User: A proline sits near the start of a helix on the target, a bacterial HTH arsR-type domain-containing protein, within the site covered by an antibody Fv.

The target sequence is: MSDKIFEALASSPRRQILAYLSEQELPAGDIAARFAMSAPSISRHLSVLENAGLITGERRGQYVVYRLNPDNLVNTLSQFAMTVCPVAGPLKRESKAAKKAKGV

The starting design is: VH: QVQLVQSGAEVKKPGASVKVSCKASGYTSTYSPIHWVRQAPGQGLEWMGYINMYDGETSYHQNFKDRVTMTRDTSISTAYMELSRLRSDDTAVYYCARRIYNELNGNDEAIWGQGTTVTVSS VL: DIVMSQSPSSLSASVGDRVTITCKSSQSDSPDPDDEIYVAWYQQKPGKSPKLLIYWTDTLASGVPDRFSGSGSGTDFTLTISSLQPEDFATYYCQQQDGPWTFGQGTKLEIK

Structure prediction before any mutation:
Amino acid sequence: MSDKIFEALASSPRRQILAYLSEQELPAGDIAARFAMSAPSISRHLSVLENAGLITGERRGQYVVYRLNPDNLVNTLSQFAMTVCPVAGPLKRESKAAKKAKGV
Amino acid sequence: QVQLVQSGAEVKKPGASVKVSCKASGYTSTYSPIHWVRQAPGQGLEWMGYINMYDGETSYHQNFKDRVTMTRDTSISTAYMELSRLRSDDTAVYYCARRIYNELNGNDEAIWGQGTTVTVSS
Amino acid sequence: DIVMSQSPSSLSASVGDRVTITCKSSQSDSPDPDDEIYVAWYQQKPGKSPKLLIYWTDTLASGVPDRFSGSGSGTDFTLTISSLQPEDFATYYCQQQDGPWTFGQGTKLEIK
């Protein structure tokens, strides 16, 4: 899962698609229309993002409407920061304390 | 009926600038990039660059990047191309163009403006 | 940056002939090995804007007669007119359509 997320984020068009979807849900055609790329090329990018769990497509009538799944992205990036950044130590301890307080 | 309508013909002296407008009308998607392509008399099509109508980001061909500026005004669905320090070999027809994907029928379309003739002469 | 090399630069043919125009793309400096190149073909008559004939390499544009066809893979692309009509005498351009647009230099098709 995390390897797919980092691979998905390694593409400038895919990062831009996520930025558009952070503002609103969009039909596939509206996403494609914003790029200087062919529709098949944009469709491949959407497939990579969906396979990584970063977006979800839902059929609404004749359209497929995409929305952002921010939890997978935030969880993956936070875990990576906690792993490699010395400043992340206080955040790790605070997170563990919060889980313990909820009665895990 | 999707259209790109360009501003009228221009006559300029060497060293001047020209700004050509391209107004999009008659369709539901307003964000597809607008490309600028020129064609000198008797010559082929020469791509100059594009502007992303959603965020204003531009990509310019290396031959023009020091002299061209592309902008847009999303409130009136209009793109602009300004070419500065004009030379006589900038005499050409300047086109705006865009590709539109119709999700409902799966077709891709090309929409070209009518062209704007720019003549640079002493 | 992709360069599109189109051949021939001019061609003489008669009505009813089968005509083939080719276009060859260069490799980009850092290609994704899974990227496909999609080519469009345009027809242009004097004093008019280019008209799209073929998109995505082999898909016929709306309203274009089926005597036009496109094919290709990798770096080699072809436009074919199966039985040339009088209205087909024009200049033809191939185009790489993803990202920066790159046109071939054109093929002028003339009456023999």

How do the two meet?

Reply: That proline, target Pro40, lies against light-chain Tyr38 and Trp56. Both antibody chains meet the nearby target loop from Phe35 to Ser38, and CDR-H3 reaches target Gln62 and Tyr63. Numbering is sequential along each chain. All structures and binding effects here come from computation rather than measurement.

User: Heavy-chain Tyr31, in CDR-H1, only grazes target Ala33. Is binding preserved in the Tyr31 to Leu mutant?

Reply: Yes, predicted binding is essentially preserved. Leucine makes the same glancing contact, so the ring probably contributes little. The starting design stays the best so far.

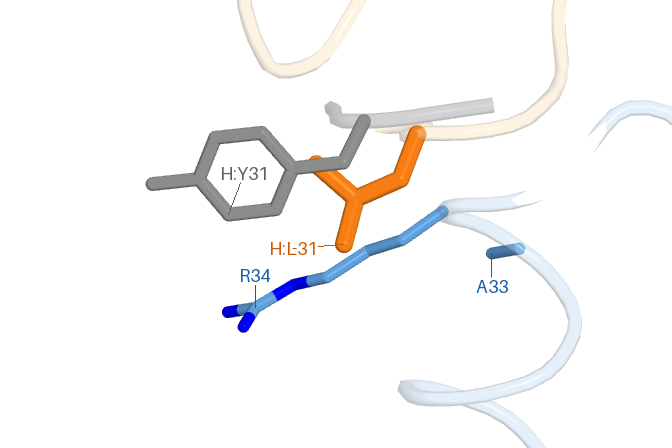
Heavy-chain Tyr31 to Leu, with the old side chain gray, the new one orange, and target Ala33 and Arg34 blue. Only one of the repeated predictions is pictured each time, with dashes for its possible hydrogen bonds; the text follows the consensus of the predictions, so the two can differ.

User: Heavy-chain Pro33, in the same loop, rests on target Phe35 and Ala36. Where does Pro33 to Val land relative to the best design so far?

Reply: Above it in the predictions, so the swap is kept. Valine retains both contacts and adds a backbone-to-backbone hydrogen bond with target Ala33, plausibly because it has the amide hydrogen that proline lacks. Heavy-chain Arg99 also gains hydrogen bonds to the backbone of target Phe35 and Met37, and heavy-chain Tyr101 meets target Gly29.

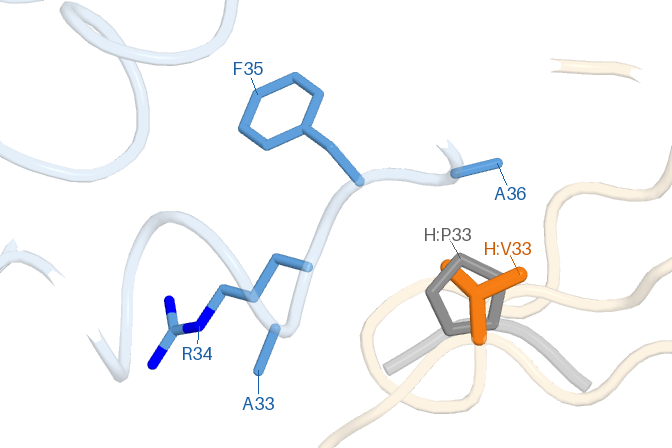
Heavy-chain Pro33 to Val, with target Ala33 through Ala36.

User: Heavy-chain Glu103, in CDR-H3, hydrogen-bonds to the backbone of target Ala28 and Gly29 and lies against Tyr63. Is Glu103 to Trp likely to make the binder stickier?

Reply: No, it is predicted to be far less sticky. The mutant cannot be placed reliably on the target. A bulky indole presumably cannot replace a carboxylate that accepts hydrogen bonds from backbone amides.

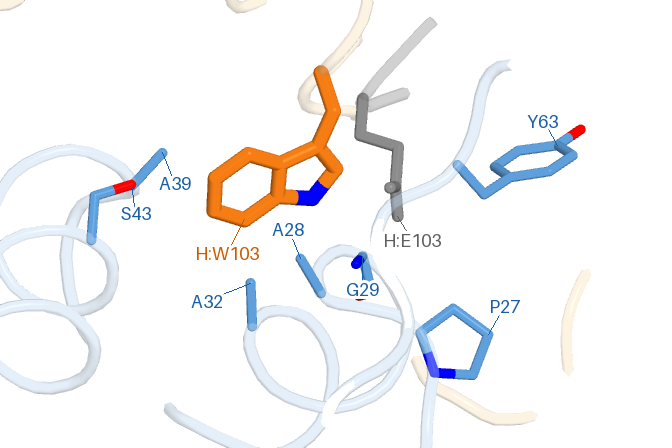
Heavy-chain Glu103 to Trp, with target Ala28, Gly29 and Tyr63.

User: Light-chain Gln97, in CDR-L3, now just brushes target Ala36, Met37 and Ser38. Is the Gln97 to Glu mutant predicted to bind more strongly?

Reply: Yes, its computed binding is stronger, and it becomes the best design so far. Glutamate settles against target Ser38 and heavy-chain Tyr31 against target Arg34, while the recently gained contacts of heavy-chain Arg99 and Tyr101 disappear. This mixed exchange does not clearly explain the gain.

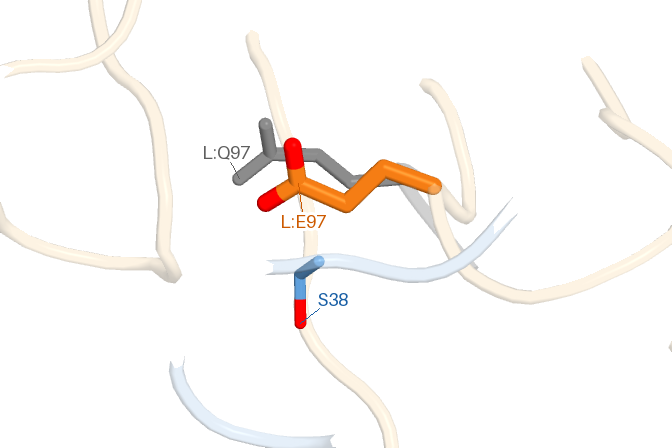
Light-chain Gln97 to Glu, with target Ser38.

User: Light-chain Asp35, in CDR-L1, hardly reaches target Arg44 and His45. Does Asp35 to Val compromise recognition?

Reply: No, predicted recognition improves greatly, and the swap is carried forward. Valine nestles against target Ser41, Arg44 and His45, while light-chain Asp32 gains a hydrogen bond to that histidine. Although this helix face is polar, a compact nonpolar group probably fits its carbon-rich parts better than a carboxylate that prefers water.

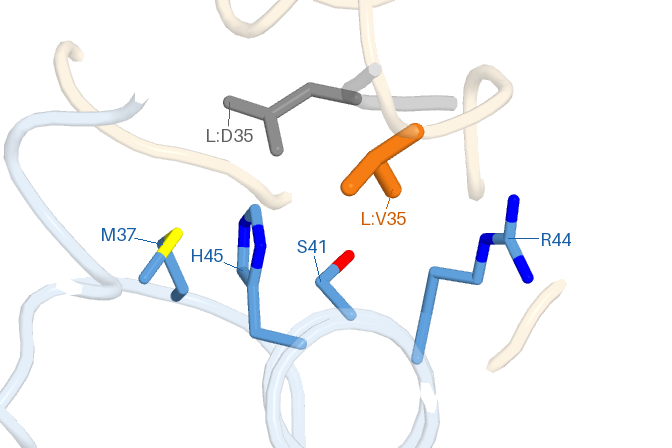
Light-chain Asp35 to Val, with target Ser41, Arg44 and His45.

User: Light-chain Gly99, in CDR-L3, shares a backbone-to-backbone hydrogen bond with target Ala36. Is binding preserved with Gly99 to Val?

Reply: No, it is predicted to be reduced. Valine touches target Ala36, but the hydrogen bond is gone. Glycine likely permits a close approach or backbone shape that a branched residue hinders.

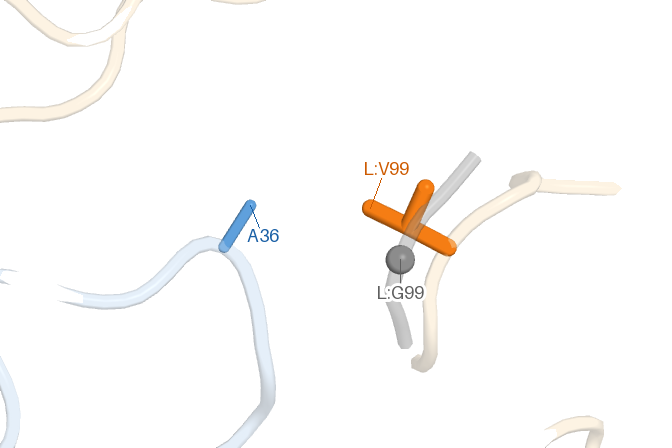
Light-chain Gly99 to Val, with target Ala36.

User: Next door, light-chain Asp98 contacts target Met37 and hydrogen-bonds to target Ser41 and to both the backbone and side chain of Ser38. Where does Asp98 to Thr land?

Reply: Below the best design so far, by prediction. Threonine only skims the two serines. Its single hydroxyl probably cannot sustain the network that a carboxylate supports.

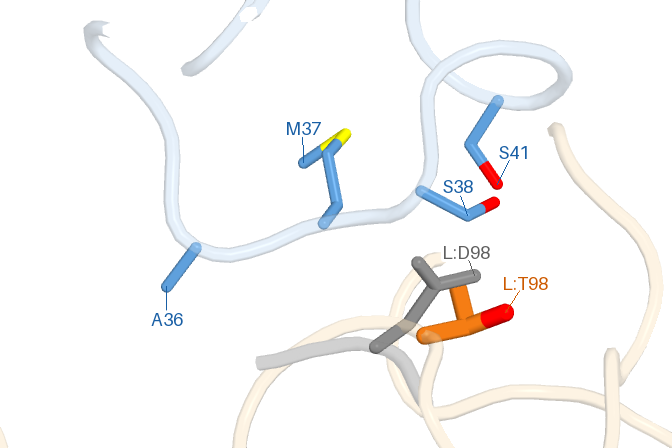
Light-chain Asp98 to Thr, with target Met37, Ser38 and Ser41.

User: Heavy-chain Glu103 now lies against target Ala28 and Tyr63 and hydrogen-bonds to the backbone of Gly29 and Val64. Is Glu103 to Asp likely to make the binder stickier?

Reply: No, it is expected to be much less sticky. Aspartate loses those contacts and merely grazes target Gln62. New packing of heavy-chain Tyr101 on target Ala32 and light-chain Glu97 on target Ser38 does not compensate. The charge is unchanged, so glutamate's extra reach seems to matter.

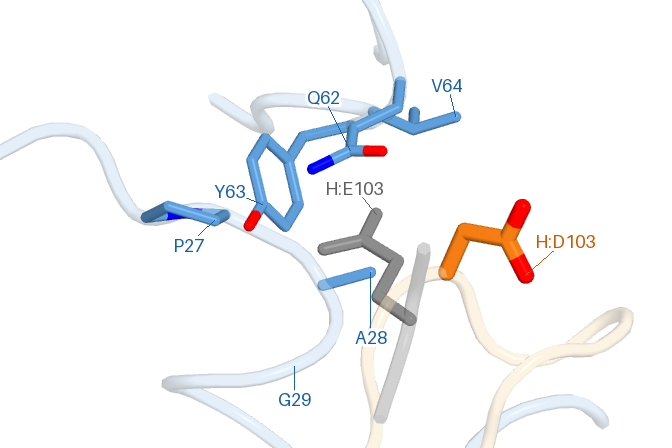
Heavy-chain Glu103 to Asp, with target Gly29, Gln62, Tyr63 and Val64.

User: Light-chain Trp56, in CDR-L2, covers target Ala39 and Pro40. Is the Trp56 to Asp mutant predicted to bind more strongly?

Reply: No, its modelled binding is far weaker, and no dependable bound arrangement emerges. A small charged group is probably a poor cover for this nonpolar patch.

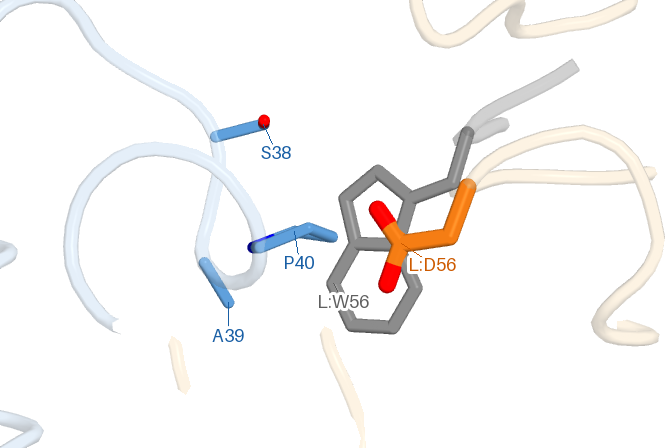
Light-chain Trp56 to Asp, with target Ser38, Ala39 and Pro40.

User: Heavy-chain Leu104, in CDR-H3, leans on target Gln62 and Tyr63. Does Leu104 to Ile compromise recognition?

Reply: No, predicted recognition is about the same. Isoleucine meets the same pair, suggesting that either branching pattern fits. Leucine stays.

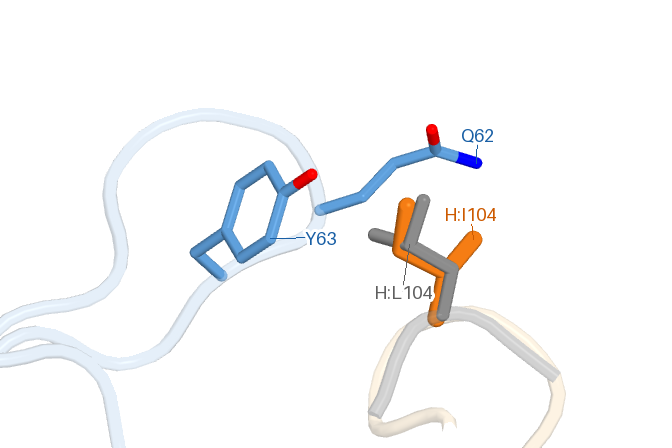
Heavy-chain Leu104 to Ile, with target Gln62 and Tyr63.

User: Light-chain Asp32, in CDR-L1, hydrogen-bonds to target His45. Is binding preserved in the Asp32 to Gln mutant?

Reply: No, computed binding drops. Glutamine loses that bond and only brushes target Pro13. Light-chain Val35 also slips off target Ser41, though light-chain Tyr38 gains a hydrogen bond to target Arg44. The shorter, charged aspartate may hold this loop against the helix better.

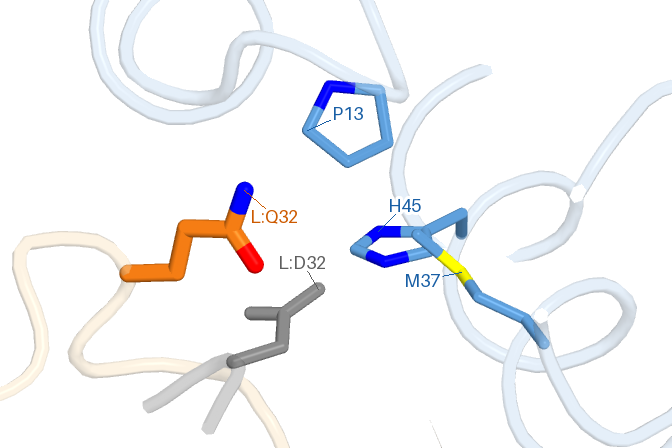
Light-chain Asp32 to Gln, with target Pro13, Met37 and His45.

User: Back at light-chain Trp56, over target Ala39 and Pro40, where does Trp56 to Phe land?

Reply: It is predicted to fall below the best design so far. Phenylalanine keeps both contacts and adds target Ser38, so the contacts alone do not explain the drop. The broader indole may cover the patch more fully.

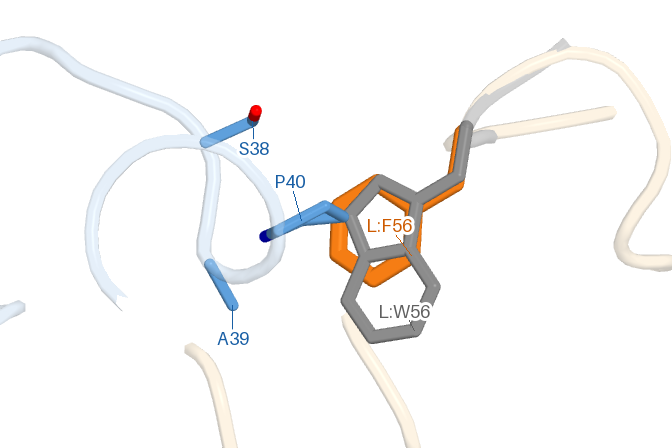
Light-chain Trp56 to Phe, with target Ser38, Ala39 and Pro40.

User: Against that same alanine and proline, is light-chain Trp56 to Leu likely to make the binder stickier?

Reply: No, the prediction is far less sticky, with no trustworthy placement on the target. Since leucine and aspartate both cost more than phenylalanine, this spot seems to need a broad aromatic face as well as nonpolar character.

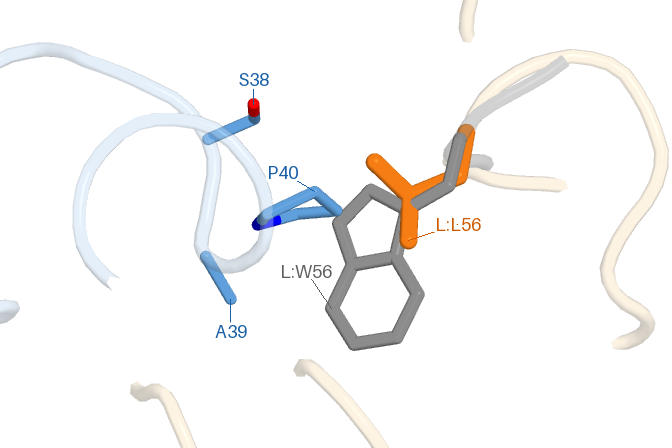
Light-chain Trp56 to Leu, with target Ser38, Ala39 and Pro40.

User: Heavy-chain Val33 sits on target Phe35 and Ala36. Is the Val33 to Ile mutant predicted to bind more strongly?

Reply: No, modelled binding is comparable, and valine stays. Isoleucine additionally reaches target Arg34, without evident benefit. Both offer a branched nonpolar side chain without proline's backbone constraints, which may be enough here.

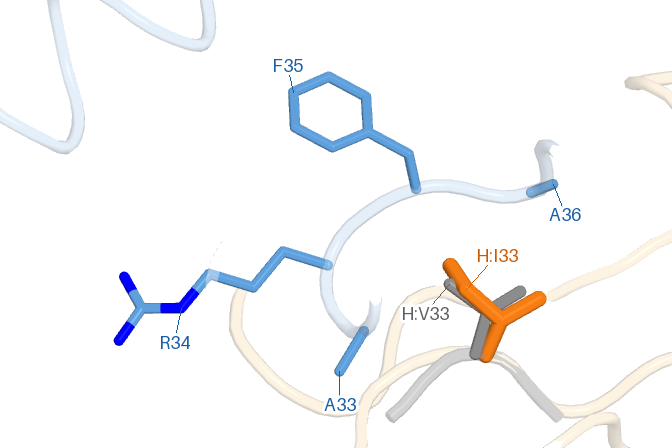
Heavy-chain Val33 to Ile, with target Ala33 through Ala36.

User: Heavy-chain Glu103 still contacts target Ala28 and Tyr63 and the backbone of Gly29 and Val64. With light-chain Glu97 and Val35 now present, does heavy-chain Glu103 to Trp compromise recognition?

Reply: Yes, predicted recognition is severely compromised, and the bound arrangement is again uncertain. The light-chain gains apparently cannot offset losing this glutamate.

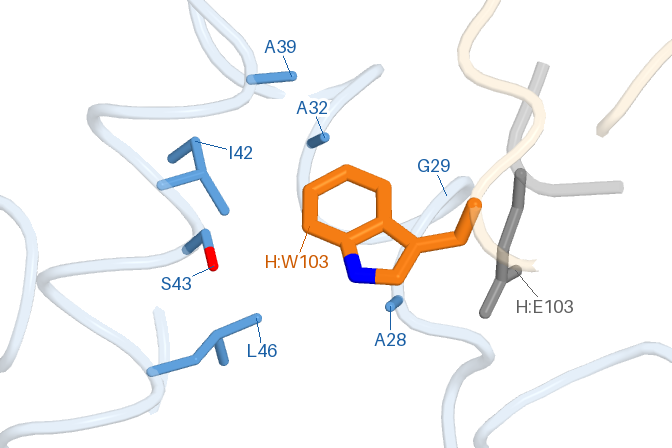
Heavy-chain Glu103 to Trp, with target Ala28, Gly29, Ile42 and Ser43.

User: Heavy-chain Tyr50, in CDR-H2, presses on target Ala36. Is binding preserved with Tyr50 to Phe?

Reply: Yes, it is essentially preserved in the predictions. Phenylalanine makes the same contact, so the hydroxyl looks dispensable. The best design so far keeps tyrosine.

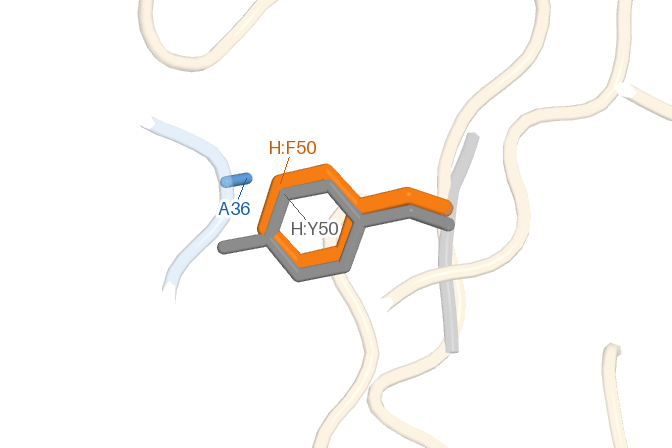
Heavy-chain Tyr50 to Phe, with target Ala36.

User: Heavy-chain Tyr101, in CDR-H3, rests against target Ala39. Where does Tyr101 to Met land?

Reply: Far below the best design so far in predicted binding. There is no reliable complex to inspect, but flexible methionine may lack the flat, rigid surface that the ring supplies.

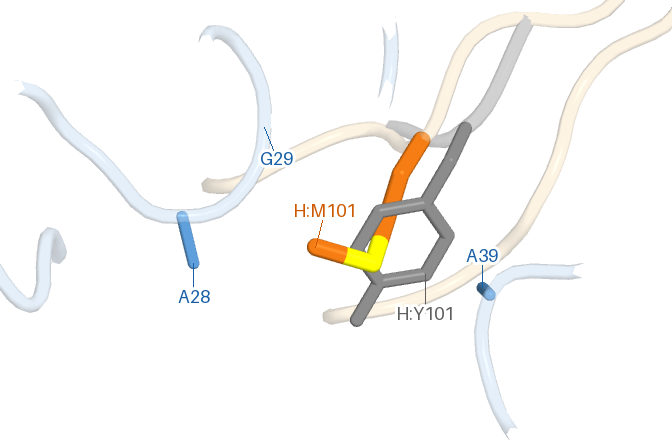
Heavy-chain Tyr101 to Met, with target Ala28, Gly29 and Ala39.

User: Light-chain Asp34, in CDR-L1, forms a salt bridge with target Arg14. Is Asp34 to Tyr likely to make the binder stickier?

Reply: No, it is expected to be less sticky. Tyrosine lies against target Arg14 and Val48, while light-chain Asp32 takes up a salt bridge to that arginine and packs against target His45. The original charge pair seems worth more than these replacements.

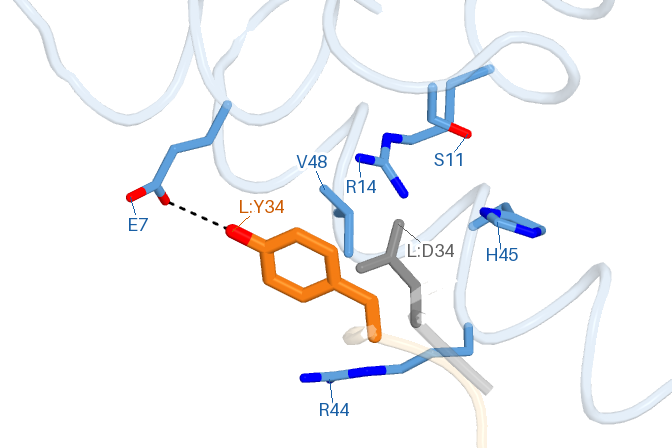
Light-chain Asp34 to Tyr, with target Arg14, His45 and Val48.

User: Which design is best overall?

Reply: The one combining heavy-chain Pro33 to Val, light-chain Gln97 to Glu and light-chain Asp35 to Val. It is predicted to bind far better than the start, with moderate confidence in the modelled interface.

Its sequence is: VH: QVQLVQSGAEVKKPGASVKVSCKASGYTSTYSVIHWVRQAPGQGLEWMGYINMYDGETSYHQNFKDRVTMTRDTSISTAYMELSRLRSDDTAVYYCARRIYNELNGNDEAIWGQGTTVTVSS VL: DIVMSQSPSSLSASVGDRVTITCKSSQSDSPDPDVEIYVAWYQQKPGKSPKLLIYWTDTLASGVPDRFSGSGSGTDFTLTISSLQPEDFATYYCQQEDGPWTFGQGTKLEIK

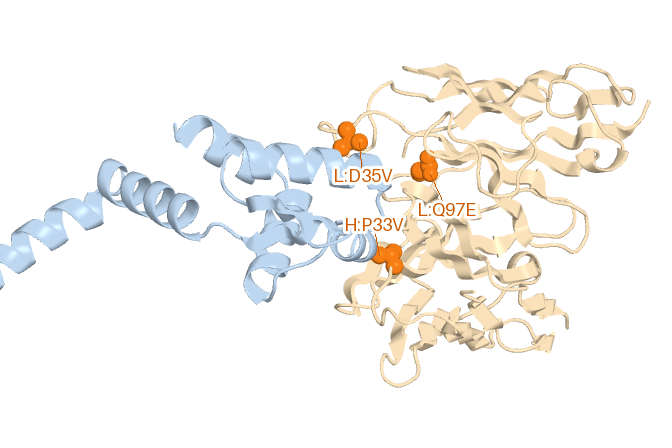
The final complex, with the target pale blue, the binder pale orange and side chains that differ from the start as orange spheres.

User: What does this target want from a binder?

Reply: The predictions favor aromatic cover around target Ala39 and Pro40, from light-chain Trp56 and heavy-chain Tyr101. They also favor well-placed carboxylates: heavy-chain Glu103 reaching the target backbone, light-chain Asp98 at target Ser38 and Ser41, and light-chain Asp32 and Asp34 at target His45 and Arg14, respectively. Light-chain Glu97 is favored too, for unclear reasons.

Branched nonpolar side chains suit heavy-chain position 33 and light-chain position 35, while light-chain Gly99 preserves a backbone hydrogen bond. Heavy-chain positions 31, 50 and 104 tolerate the nonpolar swaps tried. Above all, the predictions argue against shortening heavy-chain Glu103, putting a bulky ring in its place, or removing the aromatic rings that face target Ala39 and Pro40.